The target is a hemopexin repeat-containing protein from Streptomyces, and the sequence used here may be one domain of it.

Target sequence: MRGTVFTSSLDAACAVPGSNTDVYLFKGDQYVRYNTKNEGSGGVRKIADEWPRLASTEFASSLDAGCAVPGSSRDVYLFKGERYVRYTV

The binder is a 68-residue miniprotein, and this is the design from which everything below departs.

Starting binder sequence: SILYEALMQFKEEMAEILNGMSFSYLSGDVDSINEAEDESMKKIMKKIKKVNKKFLQVVVDELFASSQ

Here is the predicted structure of the unmutated complex.
């Protein structure tokens, strides 16, 4: 059901910029936005659908890590292999 | 909650990594794909991946261990 892709392991996490409670959780070509305080999640979505400037890149799947950019209210870094990208959410 | 506290720790550990170095090591250019250029950057990226894995383990334990 929820989290069929999100069953026992995850690829990456990234704090949601501008939120104290939410985190993006990534697996395969999919992600969710999860609220750690009320423990609710949005529906599972495809990275390519909701992060359109990643859709044609290697970062549309199997991310290794993520983090919010210090000093930015919208940007994140996403990591895969020896490469990274800064993306405005 | 356990996940909320874990998220706060995750954010703090990431901030320590990024603030402990000039974050000018990481490109400020949006949408540009960049590659680690030297050993210092590779070490920083390894630390980021390690902190990510630590947090993800807490998430898996809390979300899936309770779905017995």
């Amino acid at each position: 059901m929820r989290g069929t892709v999100f069953t026992s392991s995850l690829d990456a996490a990234c704090a949601v910029p501008g939120s104290n409670t939410d985190v993006y959780l990534f697996k395969g070509d999919q992600y969710v936005r999860y609220n750690t305080k009320n423990e609710g999640s949005g529906g599972v979505r495809k990275i390519a659908d909701e992060w359109p400037r990643l859709a044609s890149t290697e970062f549309a799947s199997s991310l290794d890590a993520g983090c919010a950019v210090p000093g930015s209210s919208r940007d994140v870094y996403l990591f895969k292999g020896e490469r990274y990208v800064r993306y405005t959410v | 909650s356990i996940l909320y506290e874990a998220l706060m720790q995750f954010k703090e550990e990431m901030a320590e990594i990024l603030n402990g170095m000039s974050f000018s090591y990481l490109s400020g250019d949006v949408d540009s794909i960049n590659e680690a250029e030297d050993e210092s950057m590779k070490k920083i990226m390894k630390k980021i991946k390690k902190v990510n894995k630590k947090f993800l383990q807490v998430v898996v334990d809390e979300l899936f261990a309770s779905s017995q």

Whether a replacement helps or hurts binding is a computed judgement, drawn from how a structure prediction model scored the interface; the structures are modelled too, and nothing was measured.

The starting binder was two helices joined by a long loop, and all three parts touched the target. On the first helix, Leu3, Tyr4 and Leu7 lay near the target's Thr21, Tyr34 and Thr36, while Phe10 sat over Ala13 and Cys14. The loop ran beside the target's strands: Asp31, Asn34 and Ala36 made backbone-to-backbone hydrogen bonds with Arg86, Tyr84 and Glu82, and Asp31 also formed a salt bridge with Arg53. On the second helix, Ile48 met Phe79, Lys49 paired with Asp64, and Phe55, Leu56 and Val59 covered a largely nonpolar patch that included Leu10, Ala13, Val23 and Leu25. Each candidate below is compared with the parent, meaning the best design so far.

## Candidate 1: S1K

Here S1K, in the loop at the start of the binder, was examined. Binding to the target was predicted to be diminished by it, and the parent stayed unchanged. In the parent, the side chain of Ser1 hydrogen-bonded to the backbone of the target's Thr36. Lys1 lost that bond and came only loosely near Thr36 and Glu39. The missing hydrogen bond probably accounts for the loss, with no firm charge pairing to replace it.

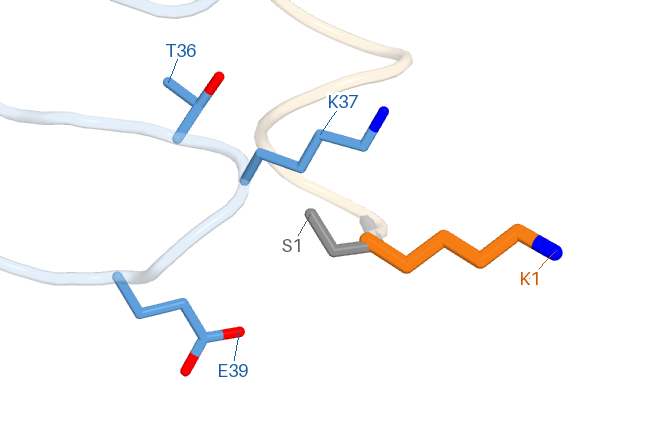
S1K in close-up, with the old side chain in gray, the new one in orange and the target's Thr36, Lys37 and Glu39 in blue. Here and below, any dashes link polar atoms that lie close in one sampled model; the discussion ignores those that don't recur across predictions.

## Candidate 2: N19Y, F55Y and V59Y

Carrying N19Y near the end of the first helix, and F55Y and V59Y on the second, the binder was predicted to bind worse than the parent, which was kept. Asn19 had been at the margin of the target's Pro70; Tyr19 rested on Pro70 and hydrogen-bonded to the backbone of Gly71. Phe55 had covered Ala13 and Val23, but Tyr55 held no steady contact. Tyr59 kept Val59's contact with Leu25 and added Ala13 and Val23. One plausible reading is that the added hydroxyl groups suited this nonpolar patch poorly, though the three changes cannot be separated.

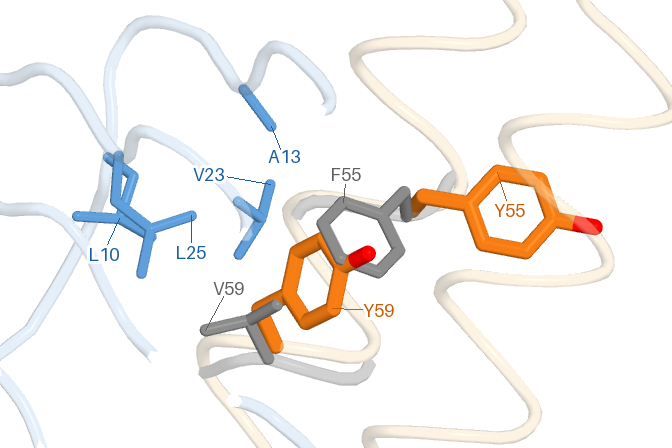
F55Y and V59Y beside the target's Leu10, Ala13, Val23 and Leu25.

## Candidate 3: L56F

Variant L56F, on the second helix, was scored against the target: a predicted loss in affinity, so Leu56 remained in the parent. Leu56 had nestled against the target's Leu10, Ala12 and Ala13. Phe56 kept Leu10 and Ala12 but exchanged Ala13 for Asp11. The larger aromatic ring was perhaps a poorer fit here, trading a small nonpolar neighbor for a charged one.

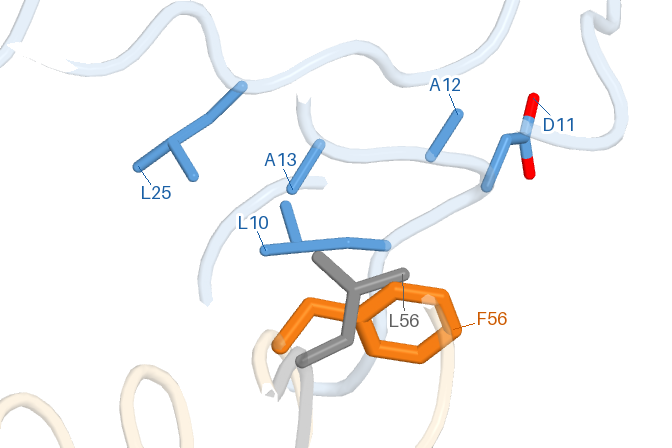
L56F beside the target's Leu10, Asp11, Ala12, Ala13 and Leu25.

## Candidate 4: Y25N

With Y25N in place in the loop, predicted binding stayed level, and the parent was not replaced. Tyr25 had only grazed the target's Tyr84, and Asn25 had no steady contact at all. Next door, Leu26 gained a backbone hydrogen bond to Tyr77 and contact with Phe79. The tyrosine side chain had little to lose at this position, which may be why its removal made no clear difference.

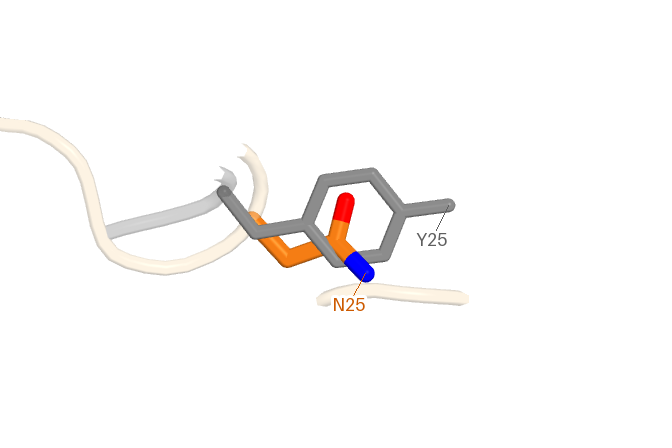
Y25N in close-up, where no target residue is close enough to be drawn.

## Candidate 5: L26F, S27A and K42R

Once the variant with L26F and S27A in the loop and K42R on the second helix was tried, the binder was predicted to bind the target as before; the parent stood. Phe26 kept Leu26's contacts with Tyr77 and Tyr84, adding Phe79 and a backbone hydrogen bond to Tyr77. Ser27 had made backbone hydrogen bonds to Tyr77 and Tyr84, both absent with Ala27. Arg42 settled against Glu82, which Lys42 had only approached. Gains at two positions may have balanced the loss at the third, but the set does not show each one's share.

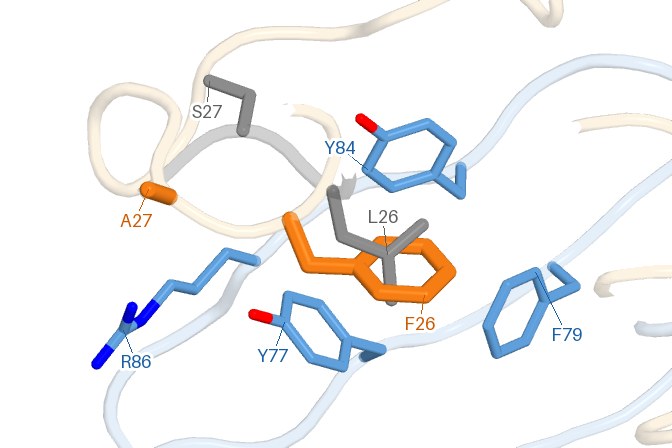
L26F and S27A beside the target's Tyr77, Phe79, Tyr84 and Arg86.

## Candidate 6: F10K

Here F10K, on the first helix, was examined. Binding was predicted to be diminished by it, so Phe10 stayed. Phe10 had covered the target's Ala13 and Cys14. Lys10 kept Ala13, lost Cys14, and hydrogen-bonded to the backbone of Ala13 and Gly66. Those new bonds evidently did not compensate in the prediction, perhaps because a charged side chain had taken the place of a nonpolar aromatic one.

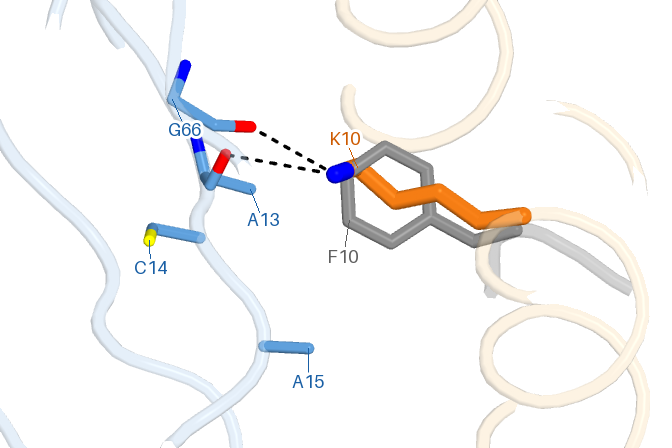
F10K beside the target's Ala13, Cys14, Ala15 and Gly66.

## Candidate 7: E35M, I48V and L56F

Carrying E35M in the loop, with I48V and L56F on the second helix, the binder was predicted to bind worse than the parent, which was retained. Met35 kept Glu35's contact with Arg83 and added Glu82. Val48 still reached Phe79, as Ile48 had. Phe56 again gave up Ala13 for Asp11. L56F had already scored worse alone, so it is a likely contributor; the effects of the other two remain unresolved.

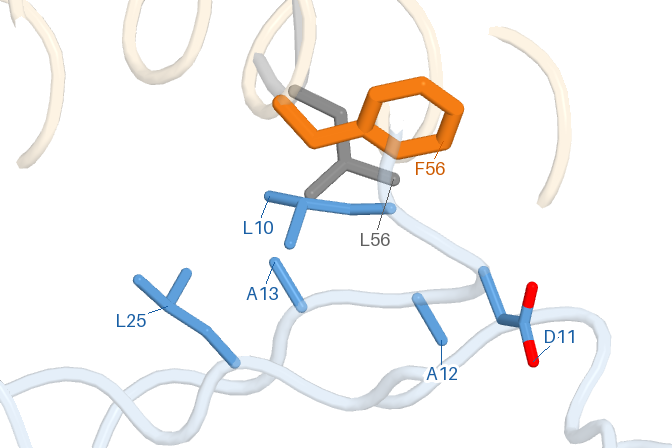
L56F beside the target's Leu10, Asp11, Ala12, Ala13 and Leu25.

## Candidate 8: S27N, G28R and N34I

The variant with S27N, G28R and N34I, all in the loop, was scored against the target: a predicted gain in affinity. All three replacements were carried forward in a new parent. Ser27's backbone hydrogen bonds to Tyr77 and Tyr84 were lost, and Asn27 sat only at the edge of Tyr77 and Arg86. Arg28 touched Tyr84 and Arg86 lightly. Ile34 kept both the backbone pairing and the side-chain contact with Tyr84 that Asn34 had made. Nearby, Leu26 gained backbone hydrogen bonds to Tyr77 and Arg86, and Ile33 reached Val85. A nonpolar Ile34 may suit the face of Tyr84, but the gain belongs to the group.

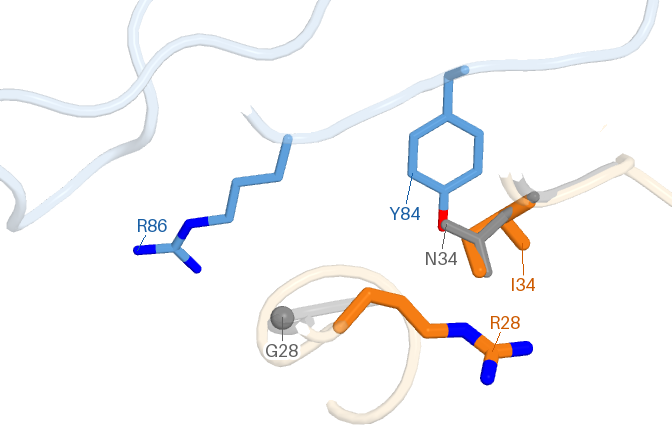
G28R and N34I beside the target's Tyr84 and Arg86.

## Candidate 9: L7Q

With L7Q in place on the first helix, predicted binding stayed level, and the parent kept Leu7. Leu7 had rested on the target's Thr21, Val23 and Thr36. Gln7 held on to Thr36 and hydrogen-bonded to the backbone of Asn20, but left Thr21 and Val23. The new polar contact may have offset the lost nonpolar one.

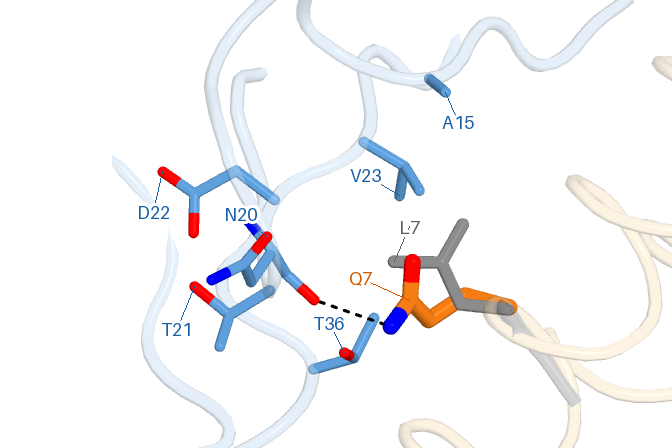
L7Q beside the target's Ala15, Asn20, Thr21, Asp22, Val23 and Thr36.

## Candidate 10: I48Y

Once I48Y was introduced on the second helix, the binder was predicted to bind the target more loosely, and Ile48 was kept. Both side chains lay against the target's Phe79. Elsewhere, Asn52 gained contact with Ala13, while Leu26 lost its backbone hydrogen bond to Arg86 and Val60 lost Ser8. The bulkier, more polar tyrosine may have fitted less well, but its own contacts do not explain the drop.

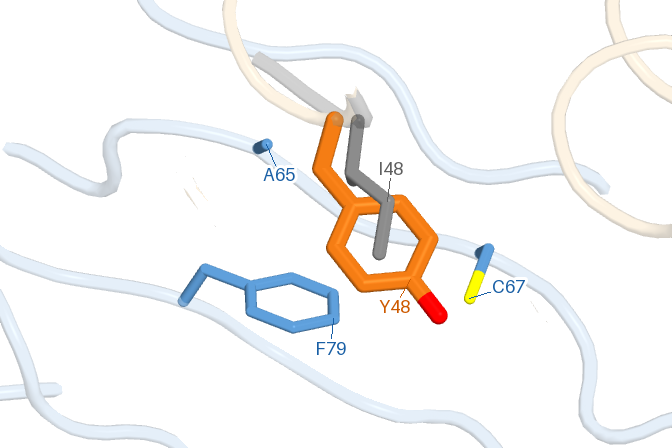
I48Y beside the target's Ala65, Cys67 and Phe79.

## Candidate 11: L63F

Here L63F, near the end of the second helix, was examined. Binding was predicted to be enhanced by it, and Phe63 entered the parent. Leu63 had met only the target's Tyr34. Phe63 kept that contact and added Phe6, Thr7 and Leu25. The larger aromatic side chain probably helped by covering more of this mostly nonpolar pocket, and as the only replacement it can take the credit.

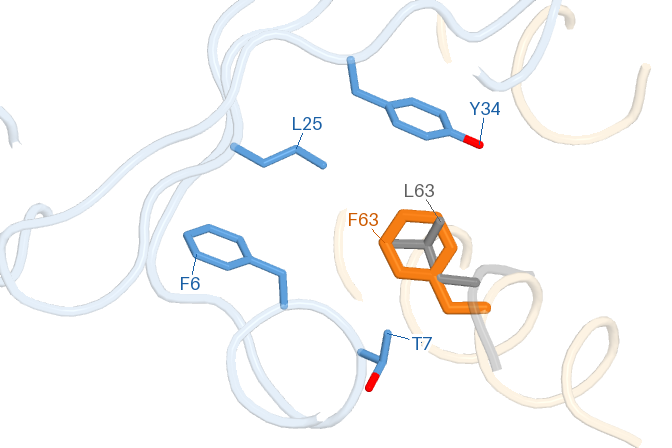
L63F beside the target's Phe6, Thr7, Leu25 and Tyr34.

## Candidate 12: K49Y

Carrying K49Y on the second helix, the binder was predicted to bind like the parent, which was left as it was. Lys49 had formed a salt bridge with the target's Asp64 and a hydrogen bond to the backbone of Gly81. Tyr49 kept the bond to Gly81 and the contact with Asp64, lost the salt bridge, and gained Ala65 and Phe79. Added contact with those nonpolar residues may have made up for the lost charge pairing.

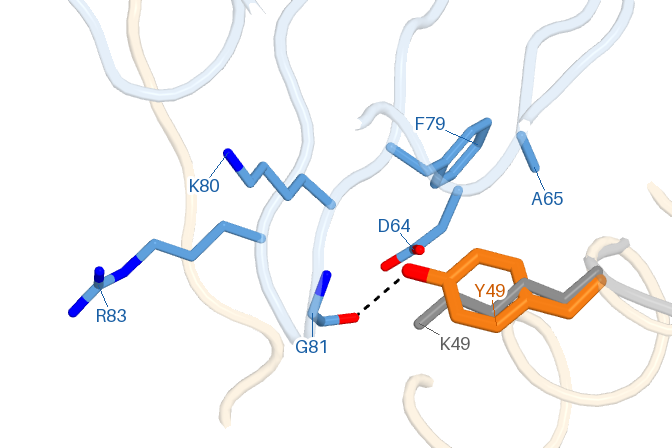
K49Y beside the target's Asp64, Ala65, Phe79, Lys80, Gly81 and Arg83.

## Candidate 13: S32W, K49L and F63S

The variant with S32W in the loop, and K49L and F63S on the second helix, was scored against the target: a predicted loss in affinity, and the parent held. Trp32 reached Arg53, Leu54 and Val85, where Ser32 had made only slight contact with the strand. Meanwhile Asp31 lost its salt bridge with Arg53. Leu49 lost both the salt bridge to Asp64 and the hydrogen bond to Gly81, and Ser63 kept only Thr7 of Phe63's four neighbors. Lost charge pairing and lost nonpolar cover both fit the result, but their shares are unknown.

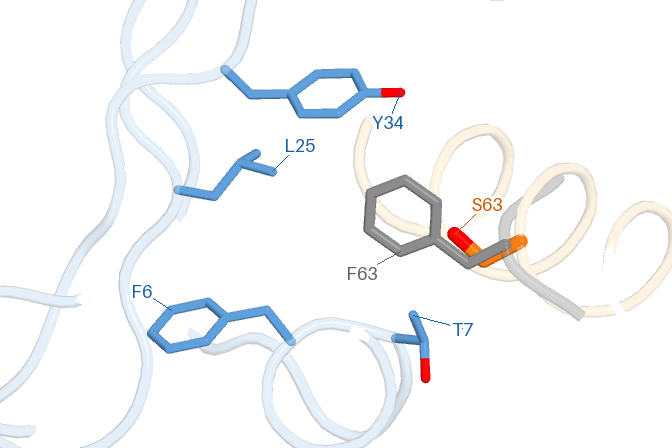
F63S beside the target's Phe6, Thr7, Leu25 and Tyr34.

## Candidate 14: L3F, N52M and V60M

With L3F on the first helix, and N52M and V60M on the second, predicted binding fell, and none of the three was kept. Phe3 touched the same Tyr34 and Thr36 as Leu3. Asn52 had hydrogen-bonded to the backbone of Ala13 and Gly66; Met52 lost both bonds while touching more residues, namely Ala12, Ala13, Ala65 and Gly66. Met60 added Thr7 and Ser9 to Val60's Ser8 and Leu10. The lost hydrogen bonds are a reasonable suspect, though not an isolated one.

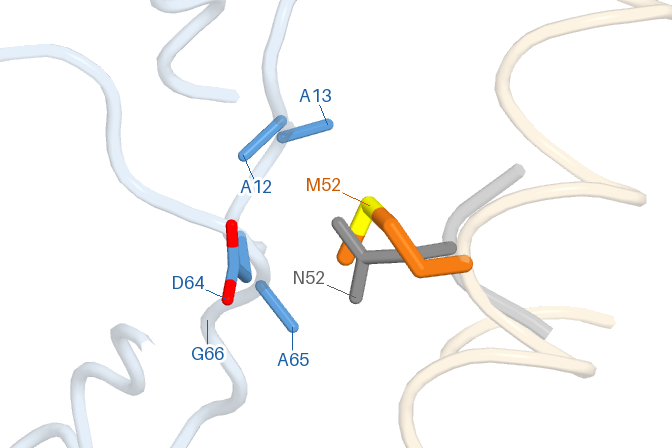
N52M beside the target's Ala12, Ala13, Asp64, Ala65 and Gly66.

## Candidate 15: Y25F, L26Y and I33Y

Once Y25F, L26Y and I33Y were placed together in the loop, the binder was predicted to bind the target more loosely, so the parent's loop was kept. Tyr25 had a backbone hydrogen bond to Tyr84, and Leu26 had one to Tyr77 as well as side-chain contact there; Phe25 and Tyr26 had no steady contact. Tyr33 gained a hydrogen bond to Arg83 but lost Ile33's contacts with Thr57 and Val85. Asp31 also lost its backbone pairing with Arg86. The loop's weakened hold on the strands probably mattered, whichever replacement caused it.

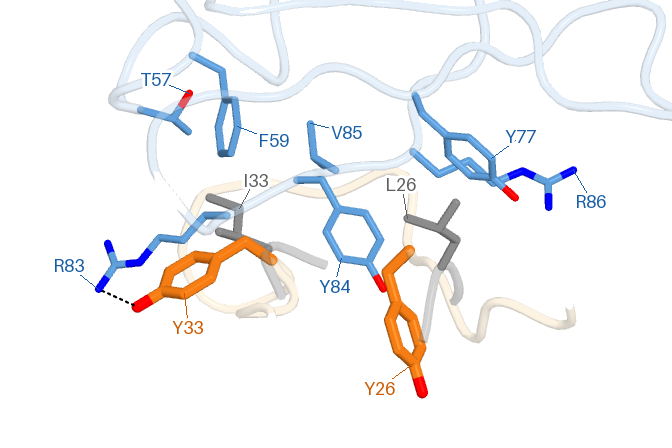
L26Y and I33Y beside the target's Thr57, Phe59, Tyr77, Arg83, Tyr84, Val85 and Arg86.

## Candidate 16: I33P, E35D and F63E

Here I33P and E35D in the loop, with F63E on the second helix, were examined. Binding was predicted to be diminished by them, and the parent was unchanged. Pro33 kept Phe59, Arg83 and Val85 but lost Thr57. Asp35 formed a salt bridge with Arg83 and no longer sat close to the like-charged Glu82. Glu63 kept only Thr7, losing Phe6, Leu25 and Tyr34. A charged side chain in that mostly nonpolar pocket is a likely drawback, though the trio was not separated.

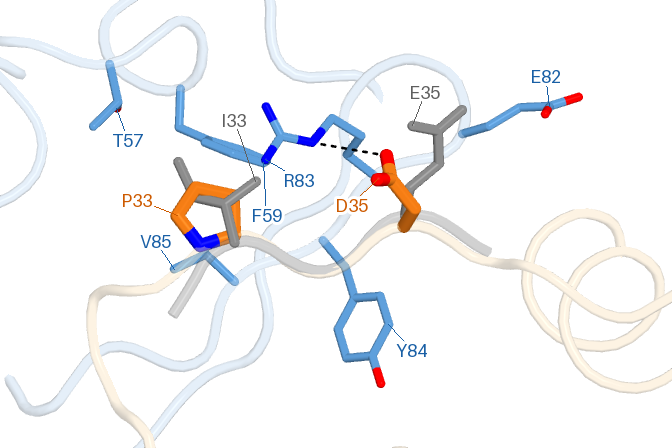
I33P and E35D beside the target's Thr57, Phe59, Glu82, Arg83, Tyr84 and Val85.

## Candidate 17: S1N, M14T and M21A

Carrying S1N at the start of the binder, M14T on the first helix and M21A at its end, the binder was predicted to bind better than the parent, and all three replacements were adopted. Asn1 kept Ser1's hydrogen bond to the backbone of Thr36 and added one to Lys37. Thr14 still touched Cys67, as Met14 had, and neither Met21 nor Ala21 held a steady contact. Ala15 and Asn19 gained Pro70, and Phe23 gained Tyr77, while Leu26 lost its contacts with Tyr77. The extra hydrogen bond from Asn1 may have helped, but the gain is shared by all three.

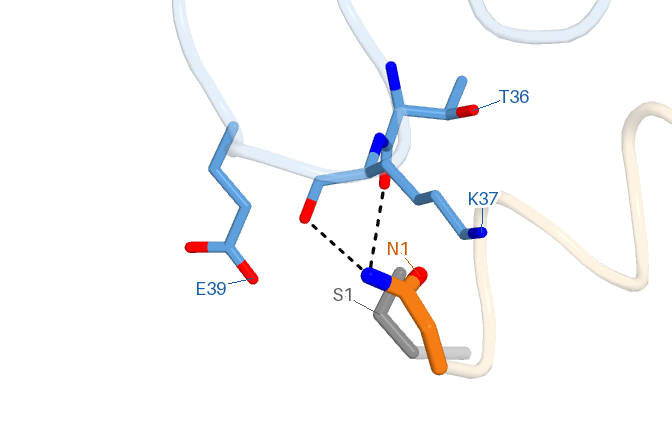
S1N beside the target's Thr36, Lys37 and Glu39.

## The final design and what the target wants

This last parent was the best design overall, predicted to bind far better than the starting one. It carries S1N, M14T, M21A, S27N, G28R, N34I and L63F.

Final binder sequence: NILYEALMQFKEETAEILNGASFSYLNRDVDSIIEAEDESMKKIMKKIKKVNKKFLQVVVDEFFASSQ

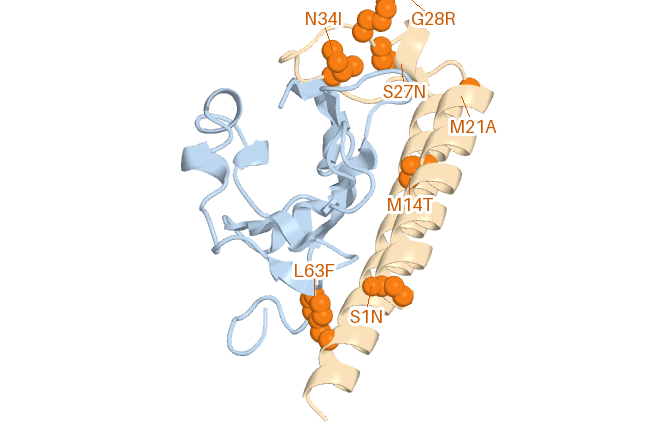
The whole final complex, with the target in pale blue, the binder in pale orange and the side chains that differ from the start as orange spheres.

The predictions favor a binder that covers the target's nonpolar patches with well-fitted side chains and meets its exposed backbone and charges at the edges. The clearest lesson is at position 63, where phenylalanine helped by itself against Phe6, Thr7, Leu25 and Tyr34; serine and glutamate there appeared only in groups that scored worse. Phe10 and Leu56 are also best kept, since lysine at 10 and phenylalanine at 56 each hurt alone. Larger is therefore not always better. Ile48 is preferred over tyrosine, and valine there remains unresolved. Phe55 and Val59 look worth keeping nonpolar, though their tyrosine versions were tested only together.

At position 1, a small polar side chain that can hydrogen-bond to the backbone of Thr36 is favored over lysine; asparagine is promising, but it arrived with two other changes. Asn52 bonds to the backbone of Ala13 and Gly66, and its one replacement, methionine, belonged to a losing group. Position 49 is more forgiving: lysine pairs with Asp64, yet tyrosine scored about equally. Position 7 likewise accepted either leucine or glutamine.

In the loop, the design does best on present evidence with Asp31 facing Arg53, Ile33 against Phe59 and Arg83, and backbone pairing with Arg86, Tyr84 and Glu82. Isoleucine at 34 fits that arrangement, although its benefit was never separated from those of Asn27 and Arg28. What to avoid, as far as the predictions go, is charge or added polarity in the nonpolar patches, and bulk in the loop that costs it its hold on the strands.